This handout follows a nanobody, a single-domain antibody fragment, as its side chains are changed against a Lipoprotein from Dyadobacter. The structures and the outcomes here are both computed: how each change affects binding is estimated from modelled complexes, and no experiment has tested any of it.

Target sequence: MKAQKLPLLISLLLVAGSNACEPGPGRKDINCTEEFRTVGVKISGEPLSDYYTIRLSTSDTIRAKPGIEPSSGWYWILDDSYKELLKNRKEVFRFIGKRGNATVVDEEYLIEADHCHINKVSGKDEI
Starting nanobody: EVQLVESGGGVVQPGGSLRLSCVASRILTDSTYMAWYRQTPGNQRDWLATILSGDEVLYADSVKGRFTVSRDNAKNTVYLQMNSLRPEDTALYYCRDSDYGYWGQGTLVTVSS

Predicted complex (target, then binder):
């Protein structure tokens, strides 16, 4: 008699949000999620006319690459393309948002990275 | 609303030292983030350092090894110790309450022979 049931129900569909990066001990590259993580902020009110991030340790201005556009009031601050830059360290970044010539958002974000992803340590999710 | 008052600026010769103070109108705790910036005429404010939870401090590369941040929460005060001062350190120095985004009025430091 063969065991008959093996539905292939891989169904534990619960992708349940789950794949936030959390590296496992001793198996780091294998345990990273496929997520491309982005740190951003939701800004209420009229759209910003300009926005950018300043890496405060170097004073460098960082801008979202062409193709990354604000959506539903959400604005890019930094993403996993900076993971190697921040690996095993944390730095303060400053988000600047403008309407016309006026700076209307000026917020600090503490961001770190492990070998998998960037992570926001502190800074507002919504303004 | 938080008020921040910087003091301790003045004129000093190259190679000299100054200690700046920033007194806050609110209670500072070990979890309060406070920052120091400076500004030269015609330029944006440059970040110098942020004191994080406890006594951990992050510094801009341009001041590492010369500037030291500390705090005394019993006095609601954050300090900036500046050593080995150079003419390019001449600026208006601001503290910032990094939690709420408030700025002080600034204190002027002039490094000149």
């Amino acid at each position: 008699m063969k065991a008959q049931k093996l539905p292939l129900l891989i169904s534990l569909l619960l992708v349940a949000g789950s794949n936030a990066c959390e590296p496992g001990p001793g198996r780091k590259d294998i345990n990273c999620t496929e997520e491309f993580r982005t740190v951003g902020v939701k800004i209420s009110g009229e759209p910003l006319s300009d926005y950018y991030t300043i890496r405060l340790s170097t004073s460098d201005t960082i801008r979202a690459k062409p193709g990354i556009e604000p959506s539903s009031g959400w604005y890019w601050i930094l993403d996993d393309s900076y993971k190697e830059l921040l690996k095993n360290r944390k730095e303060v970044f400053r988000f600047i948002g403008k309407r016309g010539n006026a700076t209307v958002v000026d917020e600090e974000y503490l961001i770190e990275a492990d070998h998998c992803h960037i992570n926001k340590v502190s800074g507002k999710d919504e303004i | 609303e938080v008020q921040l008052v910087e003091s301790g600026g003045g004129v000093v010769q190259p190679g000299g030292s100054l200690r700046l103070s920033c007194v806050a109108s609110r209670i500072l705790t070990d979890s309060t983030y406070m920052a120091w910036y400076r500004q030269t005429p015609g330029n944006q404010r440059d970040w110098l350092a942020t004191i994080l939870s406890g006594d951990e401090v992050l510094y801009a590369d341009s001041v590492k090894g010369r500037f030291t941040v500390s705090r005394d929460n019993a006095k609601n005060t954050v300090y900036l110790q500046m050593n080995s001062l150079r003419p390019e350190d001449t600026a208006l120095y601001y503290c910032r309450d990094s939690d709420y985004g408030y700025w002080g009025q600034g204190t002027l430091v002039t490094v000149s022979s």

Residues are numbered sequentially along each chain as shown, not by an antibody numbering scheme.

How does the starting design sit? In the model it lies mainly across strands of the target, using all three binding loops (the CDRs) and part of its framework. The target offers a mixed surface: acidic D106 and E108, basic K90 and R94, and greasy patches around L56, V92 and L110.

The binder meets each kind. In CDR3, R96 forms salt bridges with the target's D106 and E108 and hydrogen-bonds to the backbone of D106, though it also lies close to R94, a like charge. Its neighbor S98 hydrogen-bonds to E108, as does framework Y37, which also packs against R94. In CDR2, E56 pairs with K90, while L52 and L58 rest on the K90 side chain; L52 also reaches L110, and L58 reaches E91. Y33 in CDR1 covers L110, and framework W47 covers L56, S57 and V92. This design is the first reference.

**Trial 1: Y33F/T50I/R96Y**

What happens when CDR1 takes Y33F, CDR2 takes T50I and CDR3 takes R96Y, all at once? Predicted binding is far weaker, and the reference stays. The model finds no placement it can trust, so there are no new contacts to read. In the reference, Y33 packs on the target's L110, T50 only grazes V92 and E108, and R96 holds D106 and E108. Tyrosine carries no positive charge to offer those two acids, which probably matters, but three changes together leave the blame unassigned.

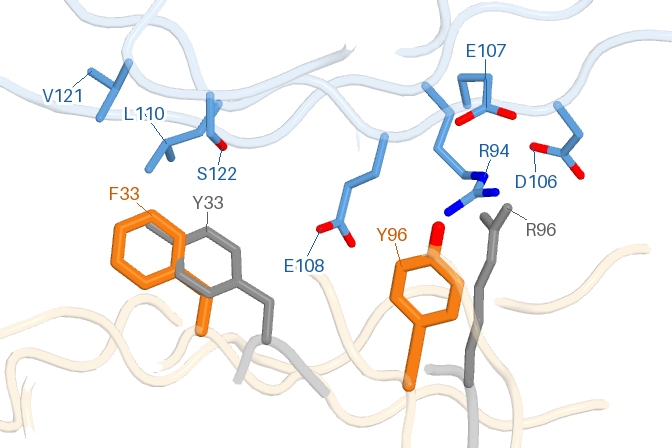
Close-up of Y33F and R96Y near the target's R94, D106, E108 and L110, with the old side chains gray, the new ones orange and the target's residues blue. Each close-up shows one of several predicted models, with close polar atoms joined by dashes; a bond that most other predictions lack is treated as absent in the text.

**Trial 2: E56W/S98N**

Can CDR2 accept E56W while CDR3 accepts S98N? Predicted binding drops far below the reference, which is kept. Again no reliable pose emerges. The reference has E56 in a salt bridge with the target's K90, and S98 hydrogen-bonded to E108. Tryptophan has no negative charge to pair with a lysine, a likely cost. Asparagine is still polar but larger than serine, and this pair of changes cannot show how much it contributes.

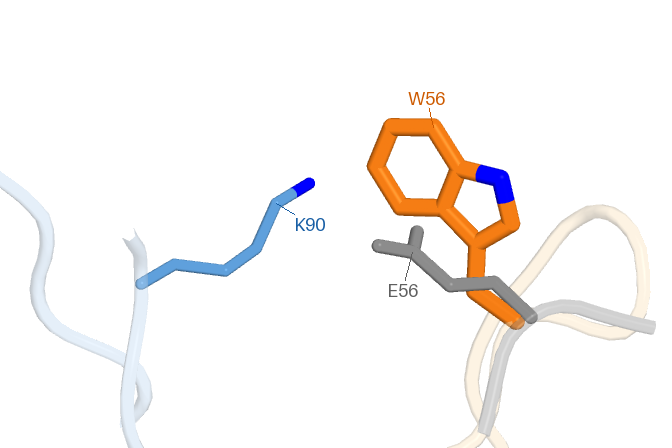
Close-up of E56W beside the target's K90, with the variant laid onto the earlier design's pose.

**Trial 3: T50L/L52G**

What do T50L and L52G do, two changes close together in CDR2? The outcome is much weaker predicted binding, so the reference does not move. The interface cannot be modelled with confidence. Before the change, L52 packs against K90 and L110 of the target, while T50 makes only slight contact with V92 and E108. Glycine has no side chain to cover L110, which may explain part of the loss; the effect of T50L cannot be separated from it.

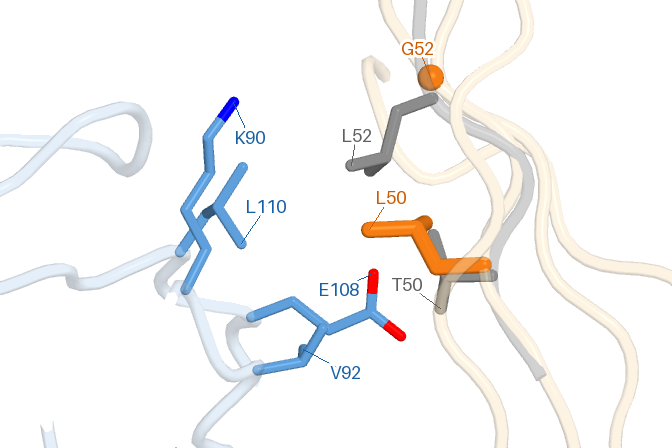
Close-up of T50L and L52G near the target's K90, V92, E108 and L110.

**Trial 4: Y33F/R96V**

How does the design respond to Y33F in CDR1 together with R96V in CDR3? Badly: predicted binding is far weaker than the reference, which carries on unchanged. The model offers no dependable pose. R96 bridges the target's acidic D106 and E108 in the reference, and valine, small and uncharged, cannot do that. This is the likelier source of trouble, yet Y33F also alters the residue over L110, and the trial does not split the two.

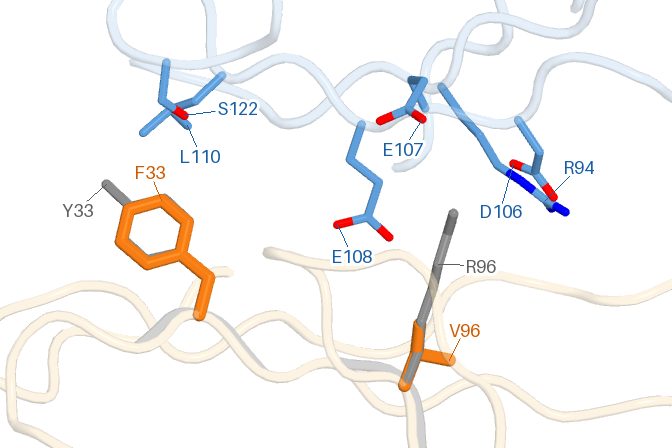
Close-up of Y33F and R96V near the target's R94, D106, E108 and L110, with the variant laid onto the earlier design's pose.

**Trial 5: Y33Q/T50S/S98T**

What follows from a more polar CDR1 residue, Y33Q, joined by T50S in CDR2 and S98T in CDR3? Once more predicted binding is far weaker, and the reference holds. No trustworthy arrangement comes out of the model. Y33 lies on greasy L110 in the reference, and glutamine, lacking an aromatic ring, is probably a poorer cover for it. S98T keeps a hydroxyl group and T50S is a mild change at a lightly used position, so the contacts do not fully account for so large a drop.

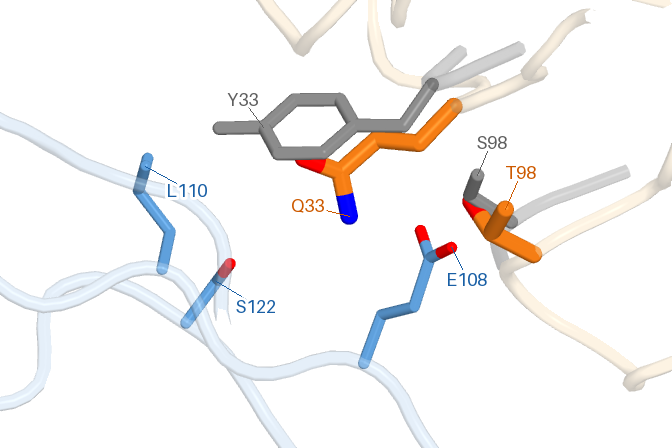
Close-up of Y33Q and S98T near the target's E108, L110 and S122.

**Trial 6: L52I/L58I**

Does the shape of a greasy side chain matter in CDR2, where L52I and L58I are made together? Predicted binding turns out far weaker; the reference remains. The pose is no longer confident. Both leucines pack against the target's K90 in the reference, with L52 also on L110 and L58 also on E91. Isoleucine is just as greasy and the same size, differing only in where it branches. The contacts give no clear reason, and which change is responsible stays open here.

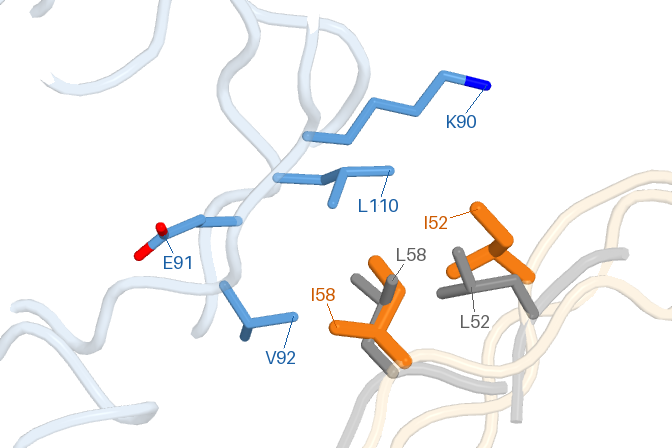
Close-up of L52I and L58I near the target's K90, E91, V92 and L110.

**Trial 7: Y33L**

What does Y33L do on its own in CDR1? Predicted binding is much weaker than the reference, which is retained. The model loses its confidence in the pose. With a single change, the effect belongs to position 33. Y33 packs on the target's L110, and leucine could in principle be greasy enough to do the same. What it lacks is the tyrosine's ring and hydroxyl group, so grease alone seems not to be enough at this spot.

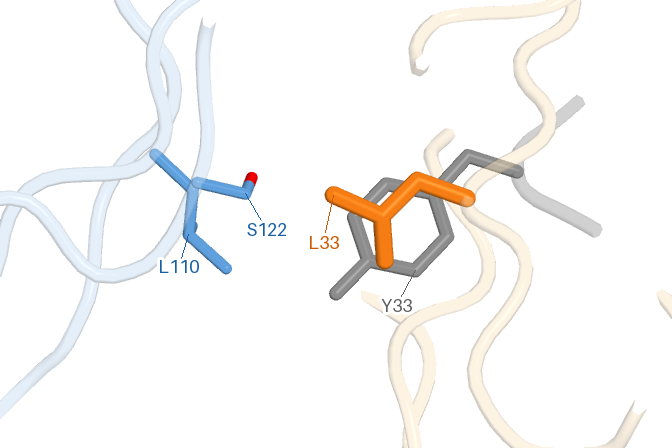
Close-up of Y33L near the target's L110 and S122.

**Trial 8: S98L**

And S98L, alone in CDR3? Here too the prediction is far weaker binding, and the reference is not replaced. No reliable pose is found. S98 hydrogen-bonds to the target's E108 in the reference. Leucine's side chain cannot hydrogen-bond, and it would place a bulkier, greasy group beside a charged acid, a plausible reason for the loss.

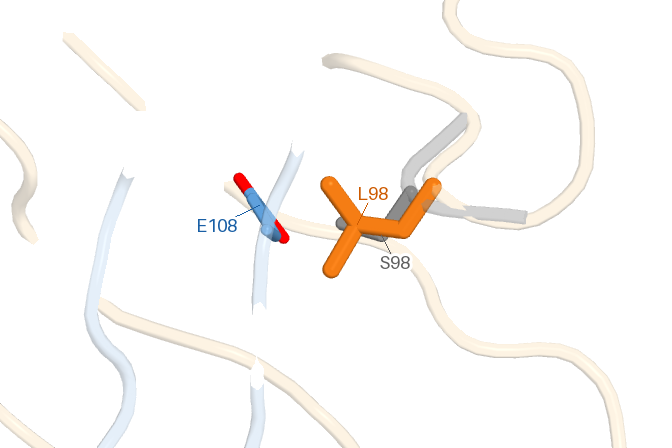
Close-up of S98L beside the target's E108, with the variant laid onto the earlier design's pose.

**Trial 9: L58I**

What if L58I is made in CDR2 without any partner? Predicted binding is far weaker by itself, so the reference keeps its leucine. The model cannot place the variant confidently. L58 packs on K90 and E91 of the target in the reference. This change alone is therefore enough to produce a drop like the one in trial 6, although L52I might still have added to that. Why such a close relative of leucine fares so poorly is not evident from the contacts.

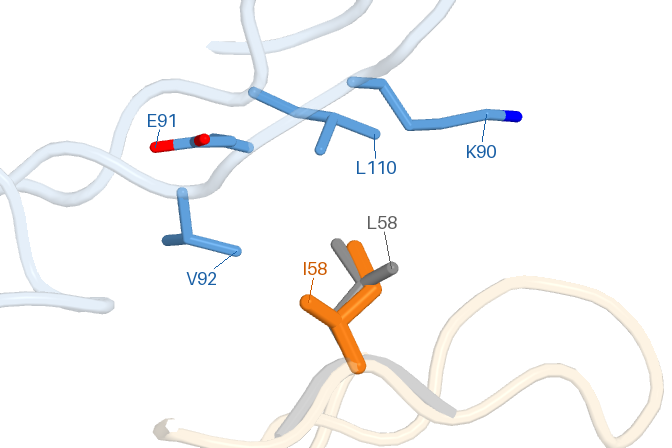
Close-up of L58I near the target's K90, E91, V92 and L110, with the variant laid onto the earlier design's pose.

**Trial 10: S98I/D99G**

How do S98I and D99G, side by side in CDR3, change the picture? Predicted binding falls far behind, and the reference stands. There is no dependable pose to inspect. S98 gives the target's E108 a hydrogen bond in the reference, and D99 just brushes K124. Isoleucine, like leucine in trial 8, cannot hydrogen-bond through its side chain, which fits the result. Whether D99G adds harm is unknown.

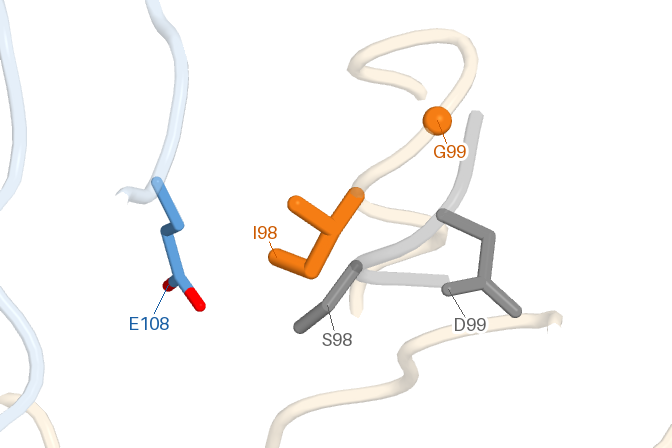
Close-up of S98I and D99G near the target's E108.

**Trial 11: G54K/G101S**

What do two glycines become worth when CDR2 takes G54K and CDR3 takes G101S? Predicted binding is stronger, and this design becomes the new reference. Neither glycine has a steady contact with the target beforehand. S101 now hydrogen-bonds to E107 and to the backbone of D106, while K54 still touches nothing steadily. W47 gives up its packing on V92. The new polar contacts make S101 the more visible candidate for the gain, but the two changes arrive together, so the credit stays shared.

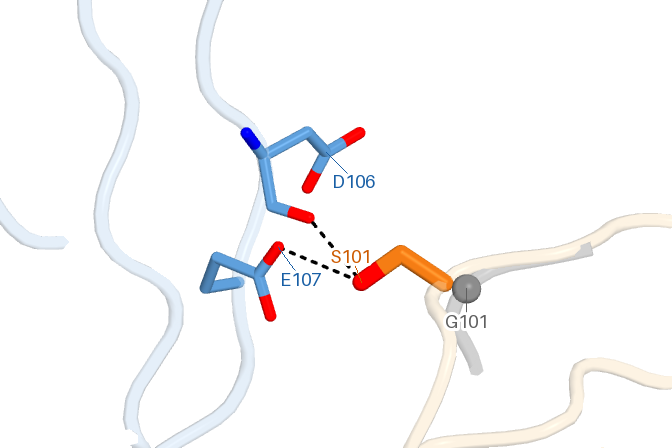
Close-up of G101S near the target's D106 and E107.

**Trial 12: S31D/Y33R/L52I**

Can the loops take S31D and Y33R in CDR1 along with L52I in CDR2? Yes: the prediction is stronger binding, and all three changes carry forward into the reference. Y33 had packed on L110 and S122 of the target. R33 keeps the S122 contact, leaves L110, and hydrogen-bonds to the backbone of E108. I52 still packs on L110 but no longer on K90, and D31 has no steady contact. Arginine's long, polar side chain may suit this edge of the target, though no single change can claim the gain. L52I is at least tolerated in this company.

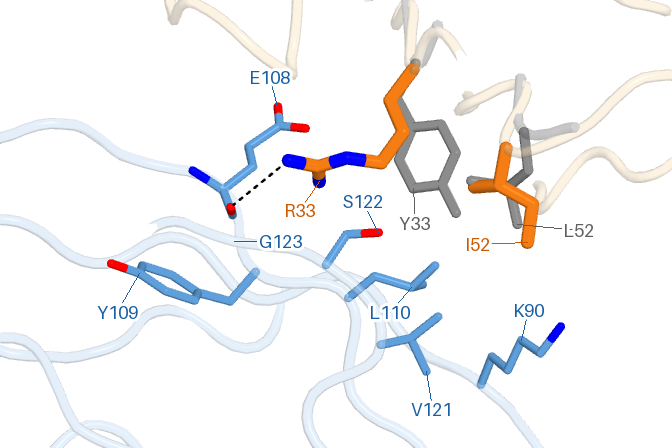
Close-up of Y33R and L52I near the target's K90, E108, L110 and S122.

**Trial 13: I52V/D99S/S101A**

What is the effect of I52V in CDR2 with D99S and S101A in CDR3? Predicted binding is weaker, though not drastically, and the reference is unchanged. V52 still packs on the target's L110, and E56 gains packing on K90. S99 has only faint contacts, with E107 and K124. The clearest difference is at 101, where both hydrogen bonds vanish and A101 merely grazes D106. Alanine has no hydroxyl group, a likely part of the loss, but the trial does not isolate it.

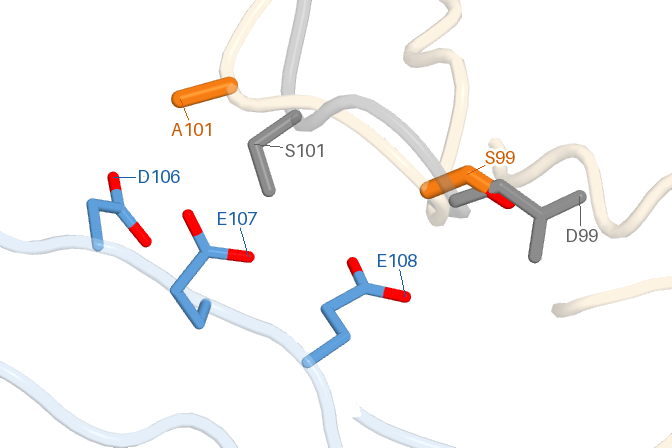
Close-up of D99S and S101A near the target's D106, E107 and E108.

**Trial 14: S98D**

How does S98D, a single change in CDR3, behave? Predicted binding is far weaker, and the reference keeps its serine. The modelled binder shifts to a different pose, in which D98 has no steady contact with the target. In the reference, S98 hydrogen-bonds to E108 and packs against it. Aspartate is negatively charged, as is E108, so repulsion is a reasonable explanation.

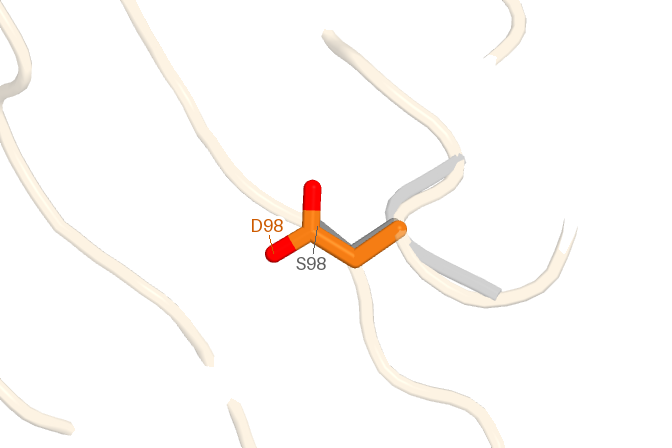
Close-up of S98D with the old binder laid onto the new pose, where no target residue is close enough to be drawn.

**Trial 15: Y100D**

What comes of Y100D, also in CDR3? Predicted binding is stronger, and D100 joins the reference. Y100 had no steady contact with the target, and D100 makes only a light one with K124. A negative charge near a lysine could help a little, but so faint a contact does not really explain the gain.

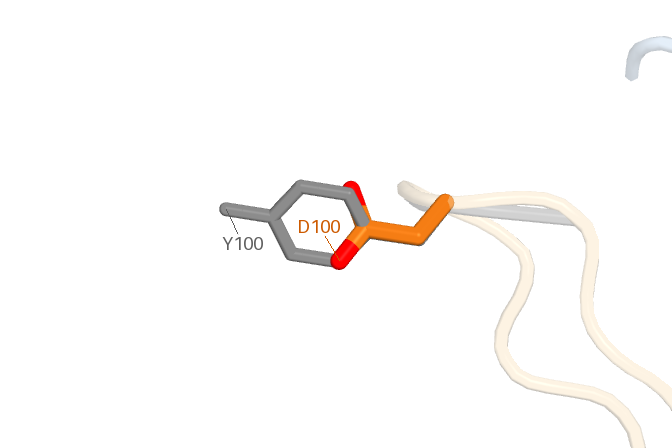
Close-up of Y100D, where no target residue is close enough to be drawn.

**Trial 16: S98R**

Would position 98 in CDR3 accept a positive charge, through S98R? Predicted binding is far weaker, so the reference stays as it is. The model gives no confident pose. S98 hydrogen-bonds to and packs on the target's E108, and arginine's charge is opposite to that acid's. Since this does not rescue the design, the much larger side chain is probably a poor fit where serine sits.

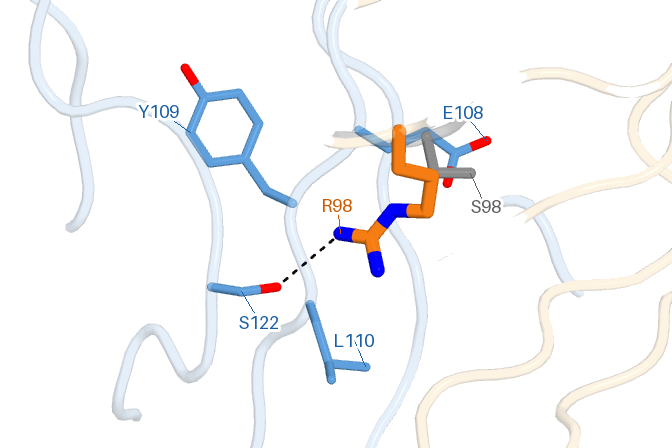
Close-up of S98R near the target's E108, Y109, L110 and S122.

**Trial 17: R96N/S101N**

What happens when CDR3 receives two asparagines, R96N and S101N? Predicted binding is far weaker, and neither change is kept. The binder moves to another pose: N96 has no steady contact, and N101 only skims the target's G26, R27, K28 and D29. Gone are R96's salt bridges to D106 and E108 and S101's hydrogen bonds to E107 and the D106 backbone. Asparagine is polar but uncharged, so it cannot replace the salt bridges; the share owed to each position is unresolved.

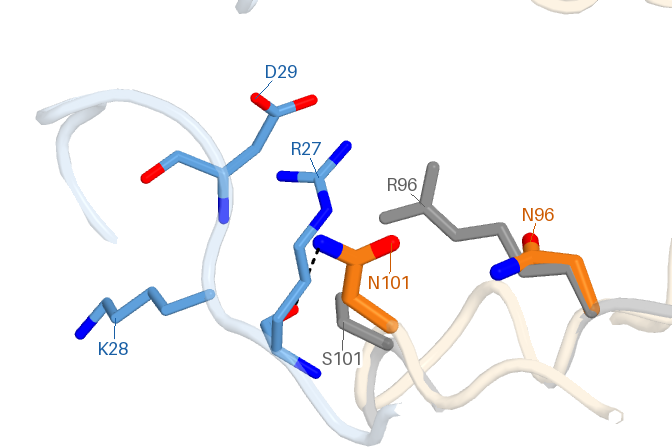
Close-up of R96N and S101N near the target's R27, K28 and D29, with the old binder laid onto the new pose.

**Trial 18: R33G**

How much rests on the CDR1 arginine, tested by R33G alone? A great deal, it seems: predicted binding is far weaker, and the reference retains R33. That residue hydrogen-bonds to S122 and to the backbone of E108, and packs on S122. G33 has no steady contact. Other residues settle closer, with T50 packing on V92, E56 on K90 and L58 on E91, yet these gains do not make up the difference. Glycine simply has no side chain to reach the target.

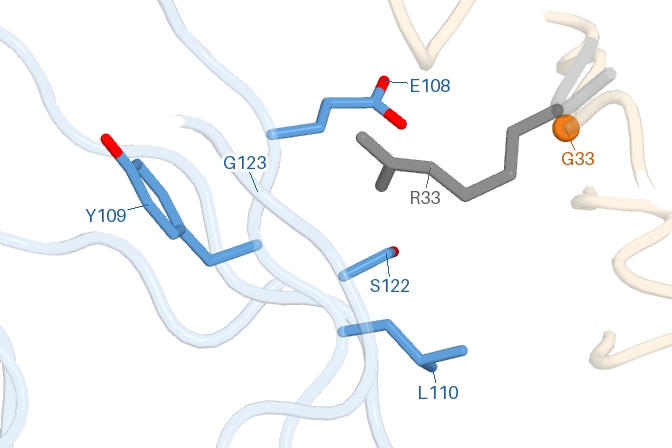
Close-up of R33G near the target's E108, Y109, L110 and S122.

**What this target wants from a binder**

The overall best is the reference after Y100D. It differs from the starting design by S31D, Y33R, L52I, G54K, Y100D and G101S, and its predicted binding is far stronger.

Final design: EVQLVESGGGVVQPGGSLRLSCVASRILTDDTRMAWYRQTPGNQRDWLATIISKDEVLYADSVKGRFTVSRDNAKNTVYLQMNSLRPEDTALYYCRDSDDSYWGQGTLVTVSS

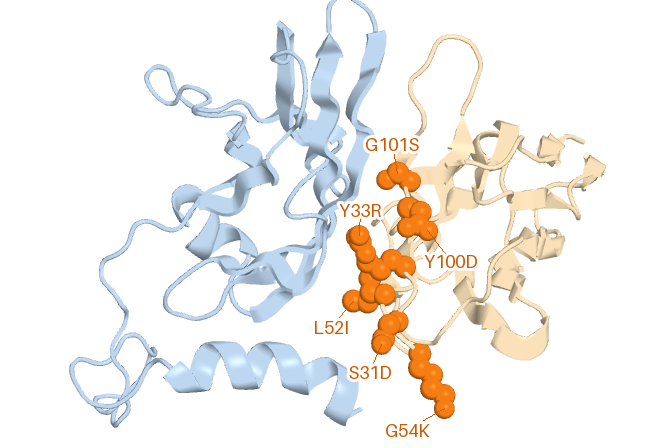
The whole final complex, with the target pale blue, the binder pale orange and the side chains that differ from the start shown as orange spheres.

The predictions favor a binder that answers the target's acidic stretch, D106 to E108, with positive charge and small polar groups. At position 96 they favor arginine: tyrosine, valine and asparagine all accompany large losses, though always alongside other changes. At 98 they favor serine, small and able to hydrogen-bond to E108. Leucine, aspartate and arginine each fail there alone, so grease, negative charge and bulk are all best avoided. At 101, serine looks useful for its hydrogen bonds, but no trial tests it alone.

At 33, the predictions favor a long side chain that can hydrogen-bond, such as arginine. Glycine is clearly poor in the final setting, as leucine is in the starting one.

CDR2 serves the target's K90 and L110. Leucine is favored at 58, for reasons the contacts leave unclear. Position 52 wants a greasy side chain, and isoleucine works in the final design. Glutamate at 56 pairs sensibly with K90, though its only replacement, tryptophan, was tried together with another change. Aspartate at 100 is favored on its own evidence, but its contact is too slight to say why.

Framework residues Y37, W47 and W103 also touch the target in the final model, at E108, at L56 and S57, and at R94; none was varied, so their importance is untested. One broader lesson comes from R33G: a few extra contacts elsewhere need not make up for losing a well-placed side chain.